A nanobody against a DUF5679 domain-containing protein

The surface in question belongs to a DUF5679 domain-containing protein from the Microgenomates group. It comprises a largely hydrophobic helix near the amino terminus, a loop rich in cysteine and glycine, and strands bearing arginines. All structures and binding outcomes here are computational estimates, and none has been measured.

Target sequence: MFKNIIAPVQAWLLLQGRCVGCGKSLSKGIRKKGKEEDTVTCKTCGRIFIFDKNKKIYRRAPLITRG

Starting nanobody: QVQLQESGGGLVQPGGSLRLSCAASGSSYSFNWMGWYRQDPGKGRELVALISLHGDPLYAGSVKGRFTISRDNAKNTVYLEMSSLKPEDTAVYYCNAILMGYYDDGLSFWGQGTQVTVSS

Co-folded model of the target and the binder:
Amino acid sequence: MFKNIIAPVQAWLLLQGRCVGCGKSLSKGIRKKGKEEDTVTCKTCGRIFIFDKNKKIYRRAPLITRG
Amino acid sequence: QVQLQESGGGLVQPGGSLRLSCAASGSSYSFNWMGWYRQDPGKGRELVALISLHGDPLYAGSVKGRFTISRDNAKNTVYLEMSSLKPEDTAVYYCNAILMGYYDDGLSFWGQGTQVTVSS
Repeated sequence: MFKNIIAPVQAWLLLQGRCVGCGKSLSKGIRKKGKEEDTVTCKTCGRIFIFDKNKKIYRRAPLITRG
Repeated sequence: QVQLQESGGGLVQPGGSLRLSCAASGSSYSFNWMGWYRQDPGKGRELVALISLHGDPLYAGSVKGRFTISRDNAKNTVYLEMSSLKPEDTAVYYCNAILMGYYDDGLSFWGQGTQVTVSS
């Protein structure tokens, strides 16, 4: 069926500031601050997100080193 | 590999009830989310309900208060109790099971669909 496809519910959870893996609020996550973006790790399950400070939205951190 | 087997669809009168079930087989994965989407002919697939591994549900606004989702992790099975059914609930219901990666990766598995028809 579908493989390596981001789940359709992902956008909905990210819009609410919630971890896509467990649904817990990312406001409680471990935050590494940057100039324009923060890296946010879910405290409950360890999944990793990027918070865009200008747009005030979350996205999944990219898997750019998977090879 | 992973197979999702749905059951419980059918024809029901407005105000009636149905119970959908979906069992995952072919692996021992603990899916992060299990649940259902639905699709009308000519439209995109829309969320109905999902439930996390920890039992926390998500509902579309249109079904909240009428549908109840639950899961049995030992059986890798998800259930949807549908009540107060309306003609607008008529759709093919697709079981969905989701494994989330740690970054922007993950896998989504879909069943073949079960028809729910609400008609007088």

Numbering is sequential along each chain and follows no antibody scheme. Each candidate makes substitutions in the running best, initially the starting nanobody, and is compared with it. CDR1, CDR2 and CDR3 are the binder's variable loops.

1. Tyr103→Leu + Gly106→Val alters CDR3. The starting nanobody cannot be placed reliably on the target, so the old contacts are unknown. In this mutant, predicted binding is roughly preserved, and the start is retained. Leu103 hydrogen-bonds through its backbone to target Arg60 and rests on target Leu63, while Val106 meets target Ile6. These contacts bring no evident advantage.

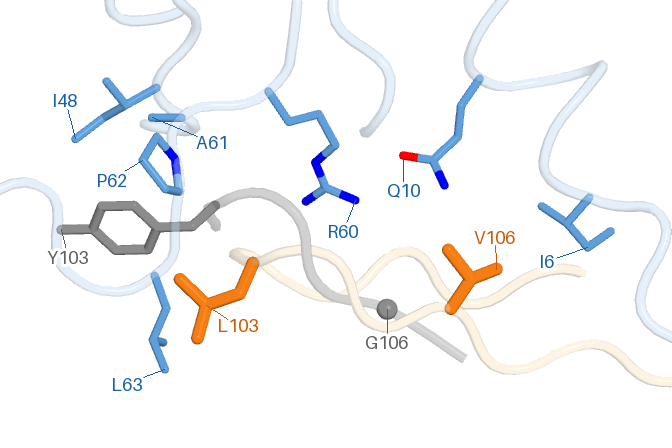
Tyr103→Leu + Gly106→Val, with old side chains gray, new ones orange, and target residues, including Ile6, Arg60 and Leu63, blue. Each close-up shows one of several predicted models, with close polar atoms joined by dashes; the text follows the consensus of the predictions, so the two can differ.

2. Asn32→Ile + Tyr103→Phe removes an amide from CDR1 and a hydroxyl from CDR3, neither with known partners. Weaker binding is computed, and the pair is dropped. No dependable pose emerges, so contacts cannot explain the decline.

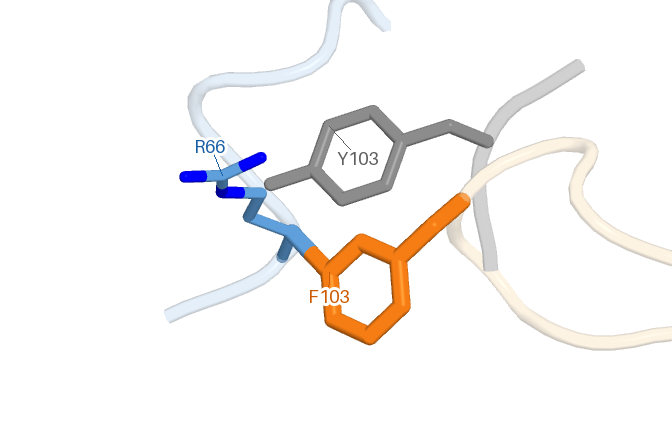
Tyr103→Phe near target Arg66, with the old binder laid onto the new pose.

3. Asp105→Trp + Ser108→Thr enlarges two CDR3 residues whose original contacts are likewise undefined. One would expect this variant to bind about as tightly as the running best, which stays in place. The Trp105 backbone hydrogen-bonds to target Arg60, and Thr108 touches target Ile6. The indole finds no steady packing partner, which may be why its bulk adds little.

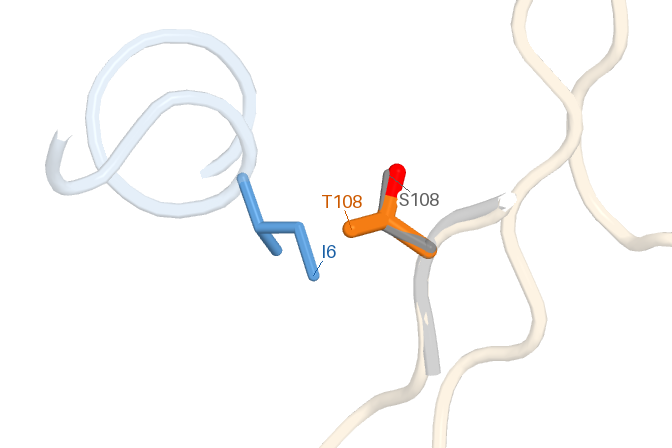
Ser108→Thr near target Ile6, with the old binder superimposed on the new pose.

4. Trp33→Gln + Ser108→Ile makes a CDR1 position polar and a CDR3 position hydrophobic, again without known prior contacts. Binding of this variant is predicted to be weaker than that of the running best, and it is set aside. Losing the aromatic ring may matter, but the pose is too uncertain to tell.

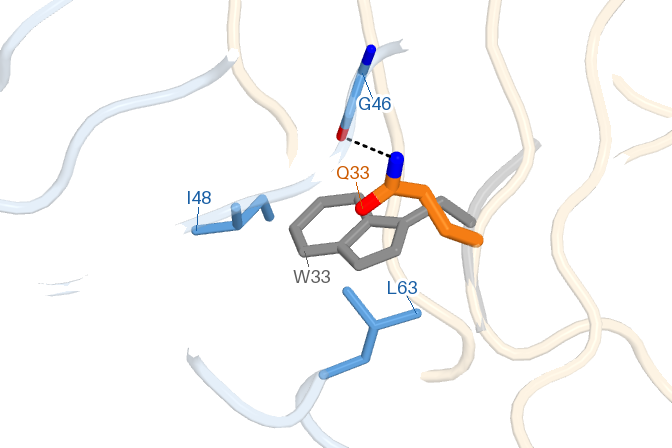
Trp33→Gln with target Gly46, Ile48 and Leu63, the old binder overlaid on the new pose.

5. Leu53→Lys + Tyr103→Leu adds a charge to CDR2 and removes a ring from CDR3; neither old residue has an assignable partner. The predicted consequence is strengthened binding, and this becomes the running best. Leu103 makes a backbone hydrogen bond to target Arg60 and lies against target Arg66, while Lys53 has no persistent contact. Since Leu103 also appears in the neutral first candidate, its companion seems to matter, though the contacts do not show how.

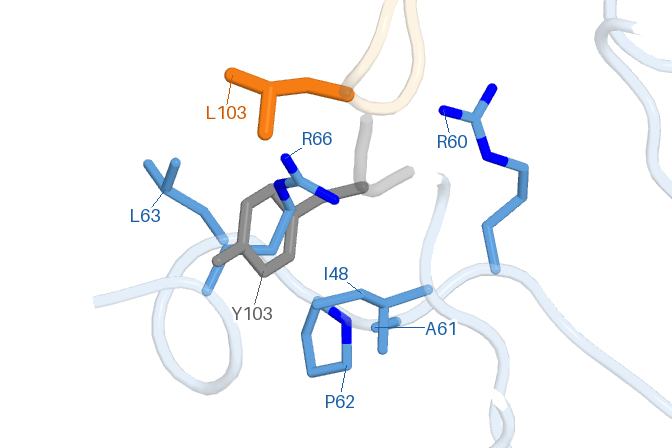
Tyr103→Leu beside target Arg60, Leu63 and Arg66.

6. Ser52→Trp + Leu107→Ile replaces a CDR2 serine hydrogen-bonded to the backbone of target Cys22 and a CDR3 leucine that grazes target Ile6. The mutant's modelled binding is greatly diminished, and it is discarded. The complex no longer has a reliable pose. A plausible reading is that an indole cannot fit where serine approaches the target loop so closely.

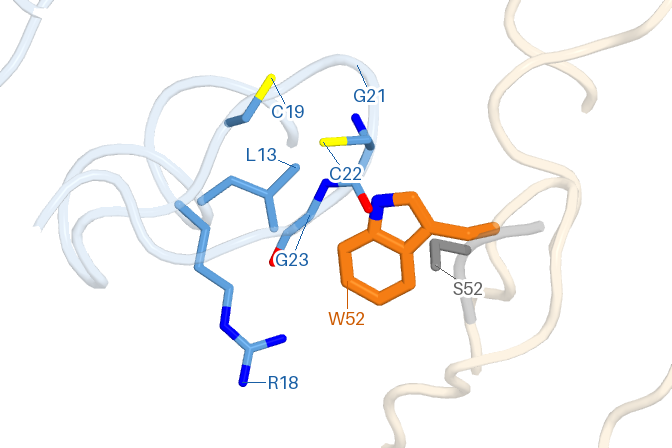
Ser52→Trp with target Leu13, Arg18, Cys22 and Gly23.

7. Trp33→Phe + Ser108→Asp changes a tryptophan that lies against target Leu13, Cys22 and Gly23 and hydrogen-bonds to the Val20 backbone, and a serine that brushes target Ile5 and Ile6. Tighter binding is computed, and both substitutions are kept. Phe33 nestles among target Leu13, Val20, Gly21 and Gly23, and Asp108 meets target Ile5. Binder Leu50 shifts from target Val9 to Trp12, and binder Leu58 reaches target Arg18. The smaller ring may seat better between helix and loop, although its effect is not isolated.

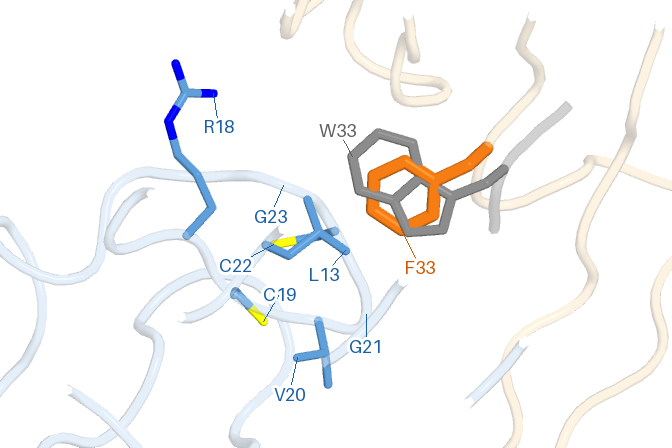
Trp33→Phe amid target Leu13 and the Arg18 to Gly23 segment.

8. Leu103→Tyr + Leu107→Val replaces two CDR3 leucines, the first now without a stable contact and the second skimming target Ile6. One would expect this variant to bind more tightly than the running best, which it replaces. Tyr103 forms backbone hydrogen bonds to target Gln10 and Arg60 and leans on Leu63; Val107 remains peripheral. Binder Tyr102 also gains a backbone bond to target Arg47, suggesting that CDR3 as a whole is better aligned.

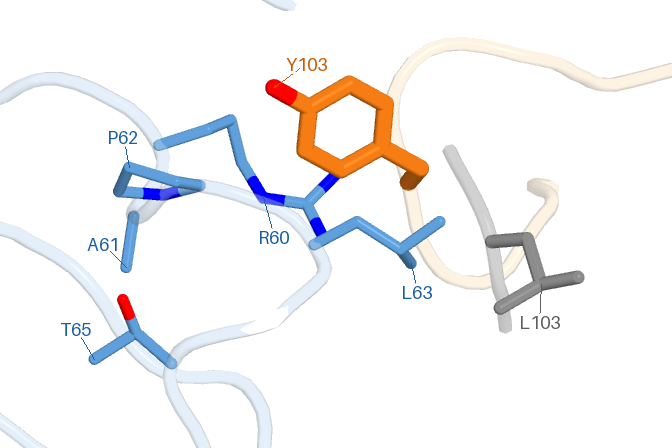
Leu103→Tyr alongside target Arg60, Ala61, Pro62 and Leu63.

9. Asp105→Asn + Gly106→Phe alters CDR3 residues that only glance off target Ile6 and, for the aspartate, Gln10. This variant's predicted binding is far weaker than that of the running best, which stands. Phe106 reaches target Asn4 and Ile6, and Asn105 has no lasting partner. Binder Met100 and Tyr102 lose their backbone bonds to target Arg47, perhaps because a large side chain in place of glycine reshapes the loop.

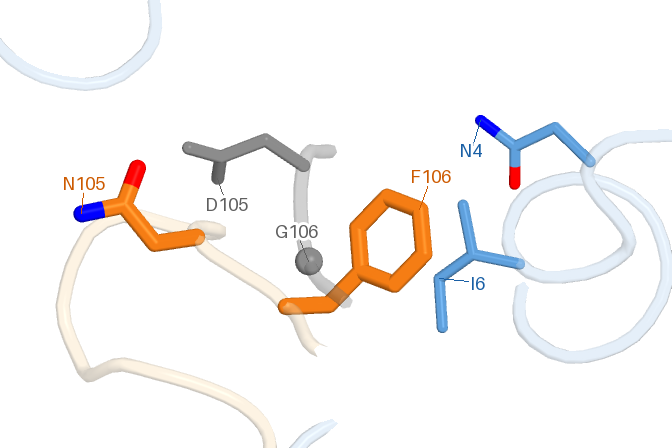
Asp105→Asn + Gly106→Phe near target Asn4 and Ile6.

10. Asp104→Glu + Asp108→Leu changes two CDR3 aspartates, the first lightly touching target Ile6 and Gln10, the second resting on target Ile5. The computed consequence is weakened binding, and neither is kept. Glu104 forms a salt bridge with target Arg66, and Leu108 covers target Asn4, Ile5 and Ile6. However, binder Tyr103 loses its backbone bond to target Gln10 and binder Leu50 leaves target Leu13, losses that may outweigh the gains.

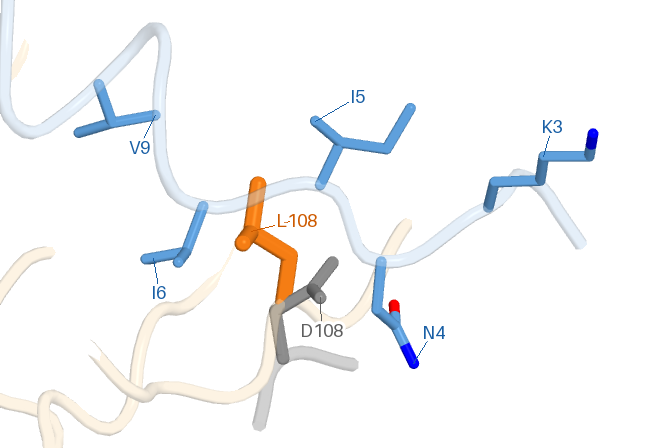
Asp108→Leu with target Asn4, Ile5, Ile6 and Val9.

11. Ile98→Leu + Tyr103→Trp modifies a CDR3 isoleucine on target Val9 and the tyrosine that engages target Gln10, Arg60 and Leu63. The mutant's predicted binding is diminished, leaving the running best unchanged. Leu98 touches target Ile6 and Val9. Trp103 keeps the backbone bond to target Arg60 and spreads over Pro62 and Leu63, but the bond to Gln10 disappears, as does that from binder Tyr102 to target Arg47. Broader packing seems to come at the expense of backbone alignment.

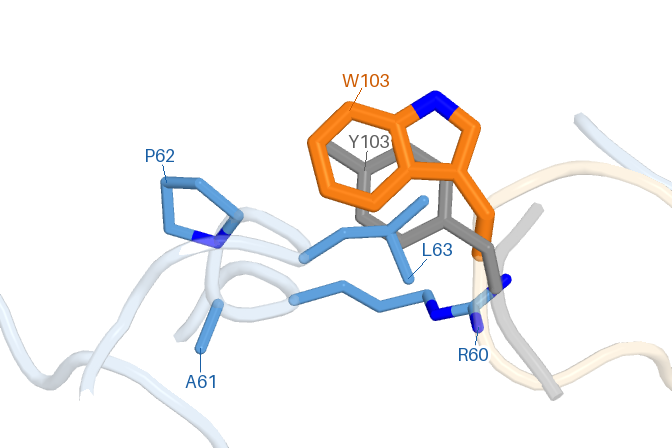
Tyr103→Trp beside target Arg60, Ala61, Pro62 and Leu63.

12. Ser52→Gly + Tyr102→Arg removes the serine bonded to the target Cys22 backbone and a tyrosine that lies on target Arg47, with backbone bonds to Arg47 and Arg60. Tighter binding is computed, and the pair is carried forward. Gly52 merely grazes target Cys22, and Arg102 retains only the bond to target Arg60. The benefit may be indirect: binder Asp56 now meets target Gly23, while binder Tyr103 settles against target Arg60 and hydrogen-bonds to the Ala61 backbone.

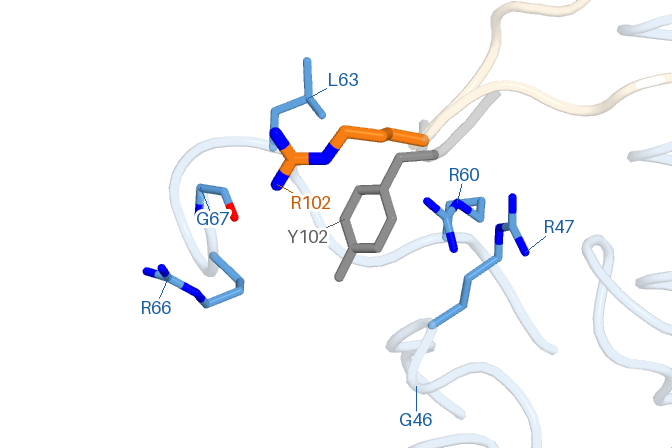
Tyr102→Arg with target Arg47, Arg60, Leu63 and Arg66.

13. Asn32→Lys + Phe33→Tyr alters an asparagine hydrogen-bonded to the target Gly21 backbone and the ring lodged against target Leu13 and Val20 through Gly23. One would expect this variant to bind far more weakly than the running best, and it is rejected. Tyr33 hydrogen-bonds to the backbone of target Cys19, Val20 and Gly23. Lys32 touches target Gly21 but brings its positive charge close to Arg47. Repulsion, the cost of burying a hydroxyl, or both could be responsible.

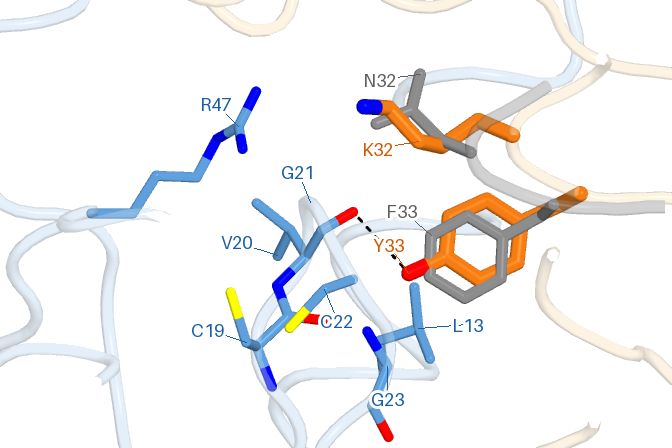
Asn32→Lys + Phe33→Tyr with target Leu13, Cys19 through Gly23, and Arg47.

14. Tyr29→Phe + Leu58→Met changes a CDR1 residue with no regular target contact and a CDR2 leucine against target Trp12, Leu13, Gln16 and Arg18. This variant's modelled binding is on par with that of the running best, which is retained. Phe29 stays unengaged, and Met58 keeps the leucine's partners except Gln16. One flexible hydrophobic chain apparently serves about as well as the other.

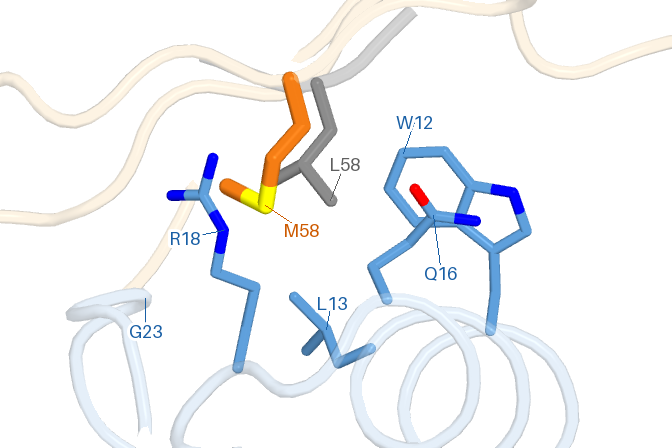
Leu58→Met among target Trp12, Leu13, Gln16 and Arg18.

15. Asp56→Trp + Pro57→Gln replaces a CDR2 aspartate that touches target Gly23 and forms a salt bridge with Lys24, and a proline whose backbone bonds to target Arg18. The predicted consequence is severely weakened binding, and the pair is dropped. Trp56 lies instead on target Trp12 and Leu13, both of which binder Leu50 loses, and Gln57 holds no steady contact. The candidate appears to surrender polar anchors for a patch already covered.

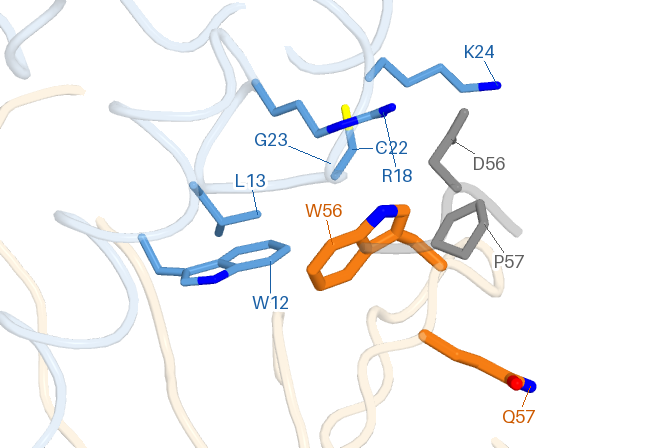
Asp56→Trp + Pro57→Gln with target Trp12, Leu13, Arg18 and Lys24.

16. Leu50→Val + Gly106→Leu shortens the CDR2 residue on target Trp12 and Leu13 and enlarges the glycine that skirts target Ile6. The mutant's computed binding is sharply diminished, and it is not kept. Val50 reaches only target Trp12, while Leu106 meets target Ile6 and Gln10. Binder Tyr103 loses its packing against target Arg60 and its bond to Ala61. Thinner coverage of the helix and a displaced CDR3 may both contribute.

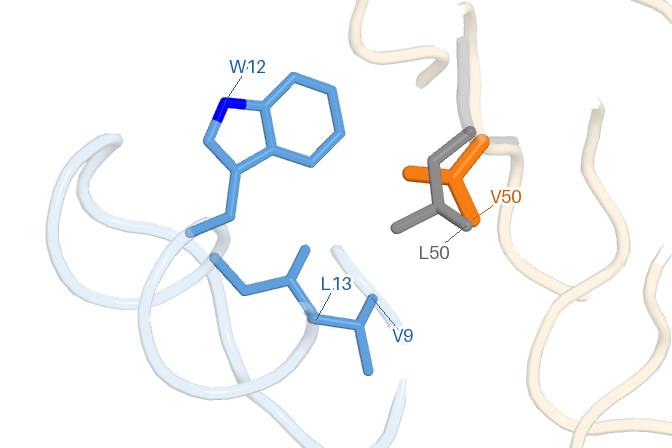
Leu50→Val facing target Val9, Trp12 and Leu13.

17. Tyr103→Met + Asp108→Tyr replaces the tyrosine that engages target Gln10, Arg60, Ala61 and Leu63, and the aspartate on target Ile5. Much weaker binding is computed, so the running best stands. Met103 retains only target Leu63, and Tyr108 meets target Val9. Binder framework residues Arg45 and Trp110 no longer pack against target Phe2, suggesting that the disturbance spreads beyond the loop.

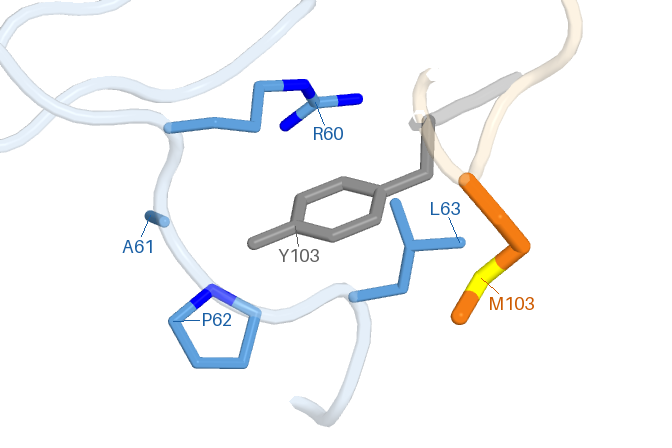
Tyr103→Met beside target Arg60, Ala61, Pro62 and Leu63.

The best design overall is candidate 12. It carries Trp33→Phe + Ser52→Gly + Leu53→Lys + Tyr102→Arg + Leu107→Val + Ser108→Asp, with Tyr103 restored. Its predicted binding is far better than that of the start, and its interface is modelled with moderate confidence.

Final sequence: QVQLQESGGGLVQPGGSLRLSCAASGSSYSFNFMGWYRQDPGKGRELVALIGKHGDPLYAGSVKGRFTISRDNAKNTVYLEMSSLKPEDTAVYYCNAILMGRYDDGVDFWGQGTQVTVSS

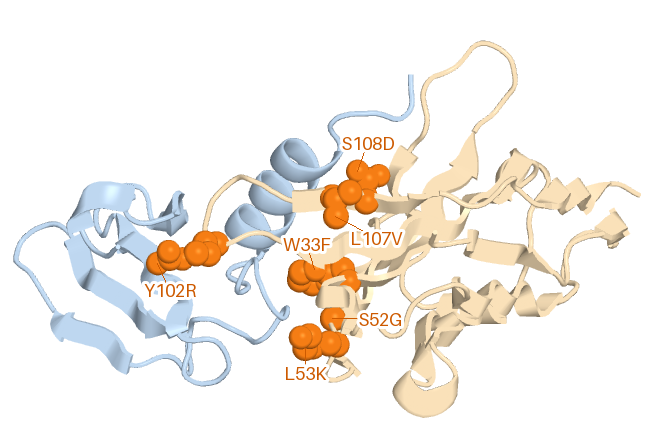
The final complex, with the target pale blue, the binder pale orange, and side chains that differ from the start as orange spheres.

Because the substitutions come in pairs, preferences at single positions are inferences. Along the target helix, the predictions favor medium-sized hydrophobic side chains: binder Leu50 and leucine or methionine at 58 over target Trp12 and Leu13, and binder Ile98 over target Ile5 and Val9, with the framework covering target Phe2. At the cysteine-containing loop, they favor a neutral hydrogen-bonding Asn32, a plain phenyl ring at 33 and a very small residue at 52 in the binder, whose Asp56 and Pro57 engage target Lys24 and Arg18.

In CDR3, the predictions favor a backbone able to hydrogen-bond to target Gln10, Arg47 and Arg60, with tyrosine at binder position 103 and a compact polar residue such as aspartate at 108. They disfavor candidates that put large side chains at binder positions 52, 56, 106 or 108, or a positive charge at 32. On this surface, added hydrophobic contact is not expected to repay the loss of well-placed backbone hydrogen bonds.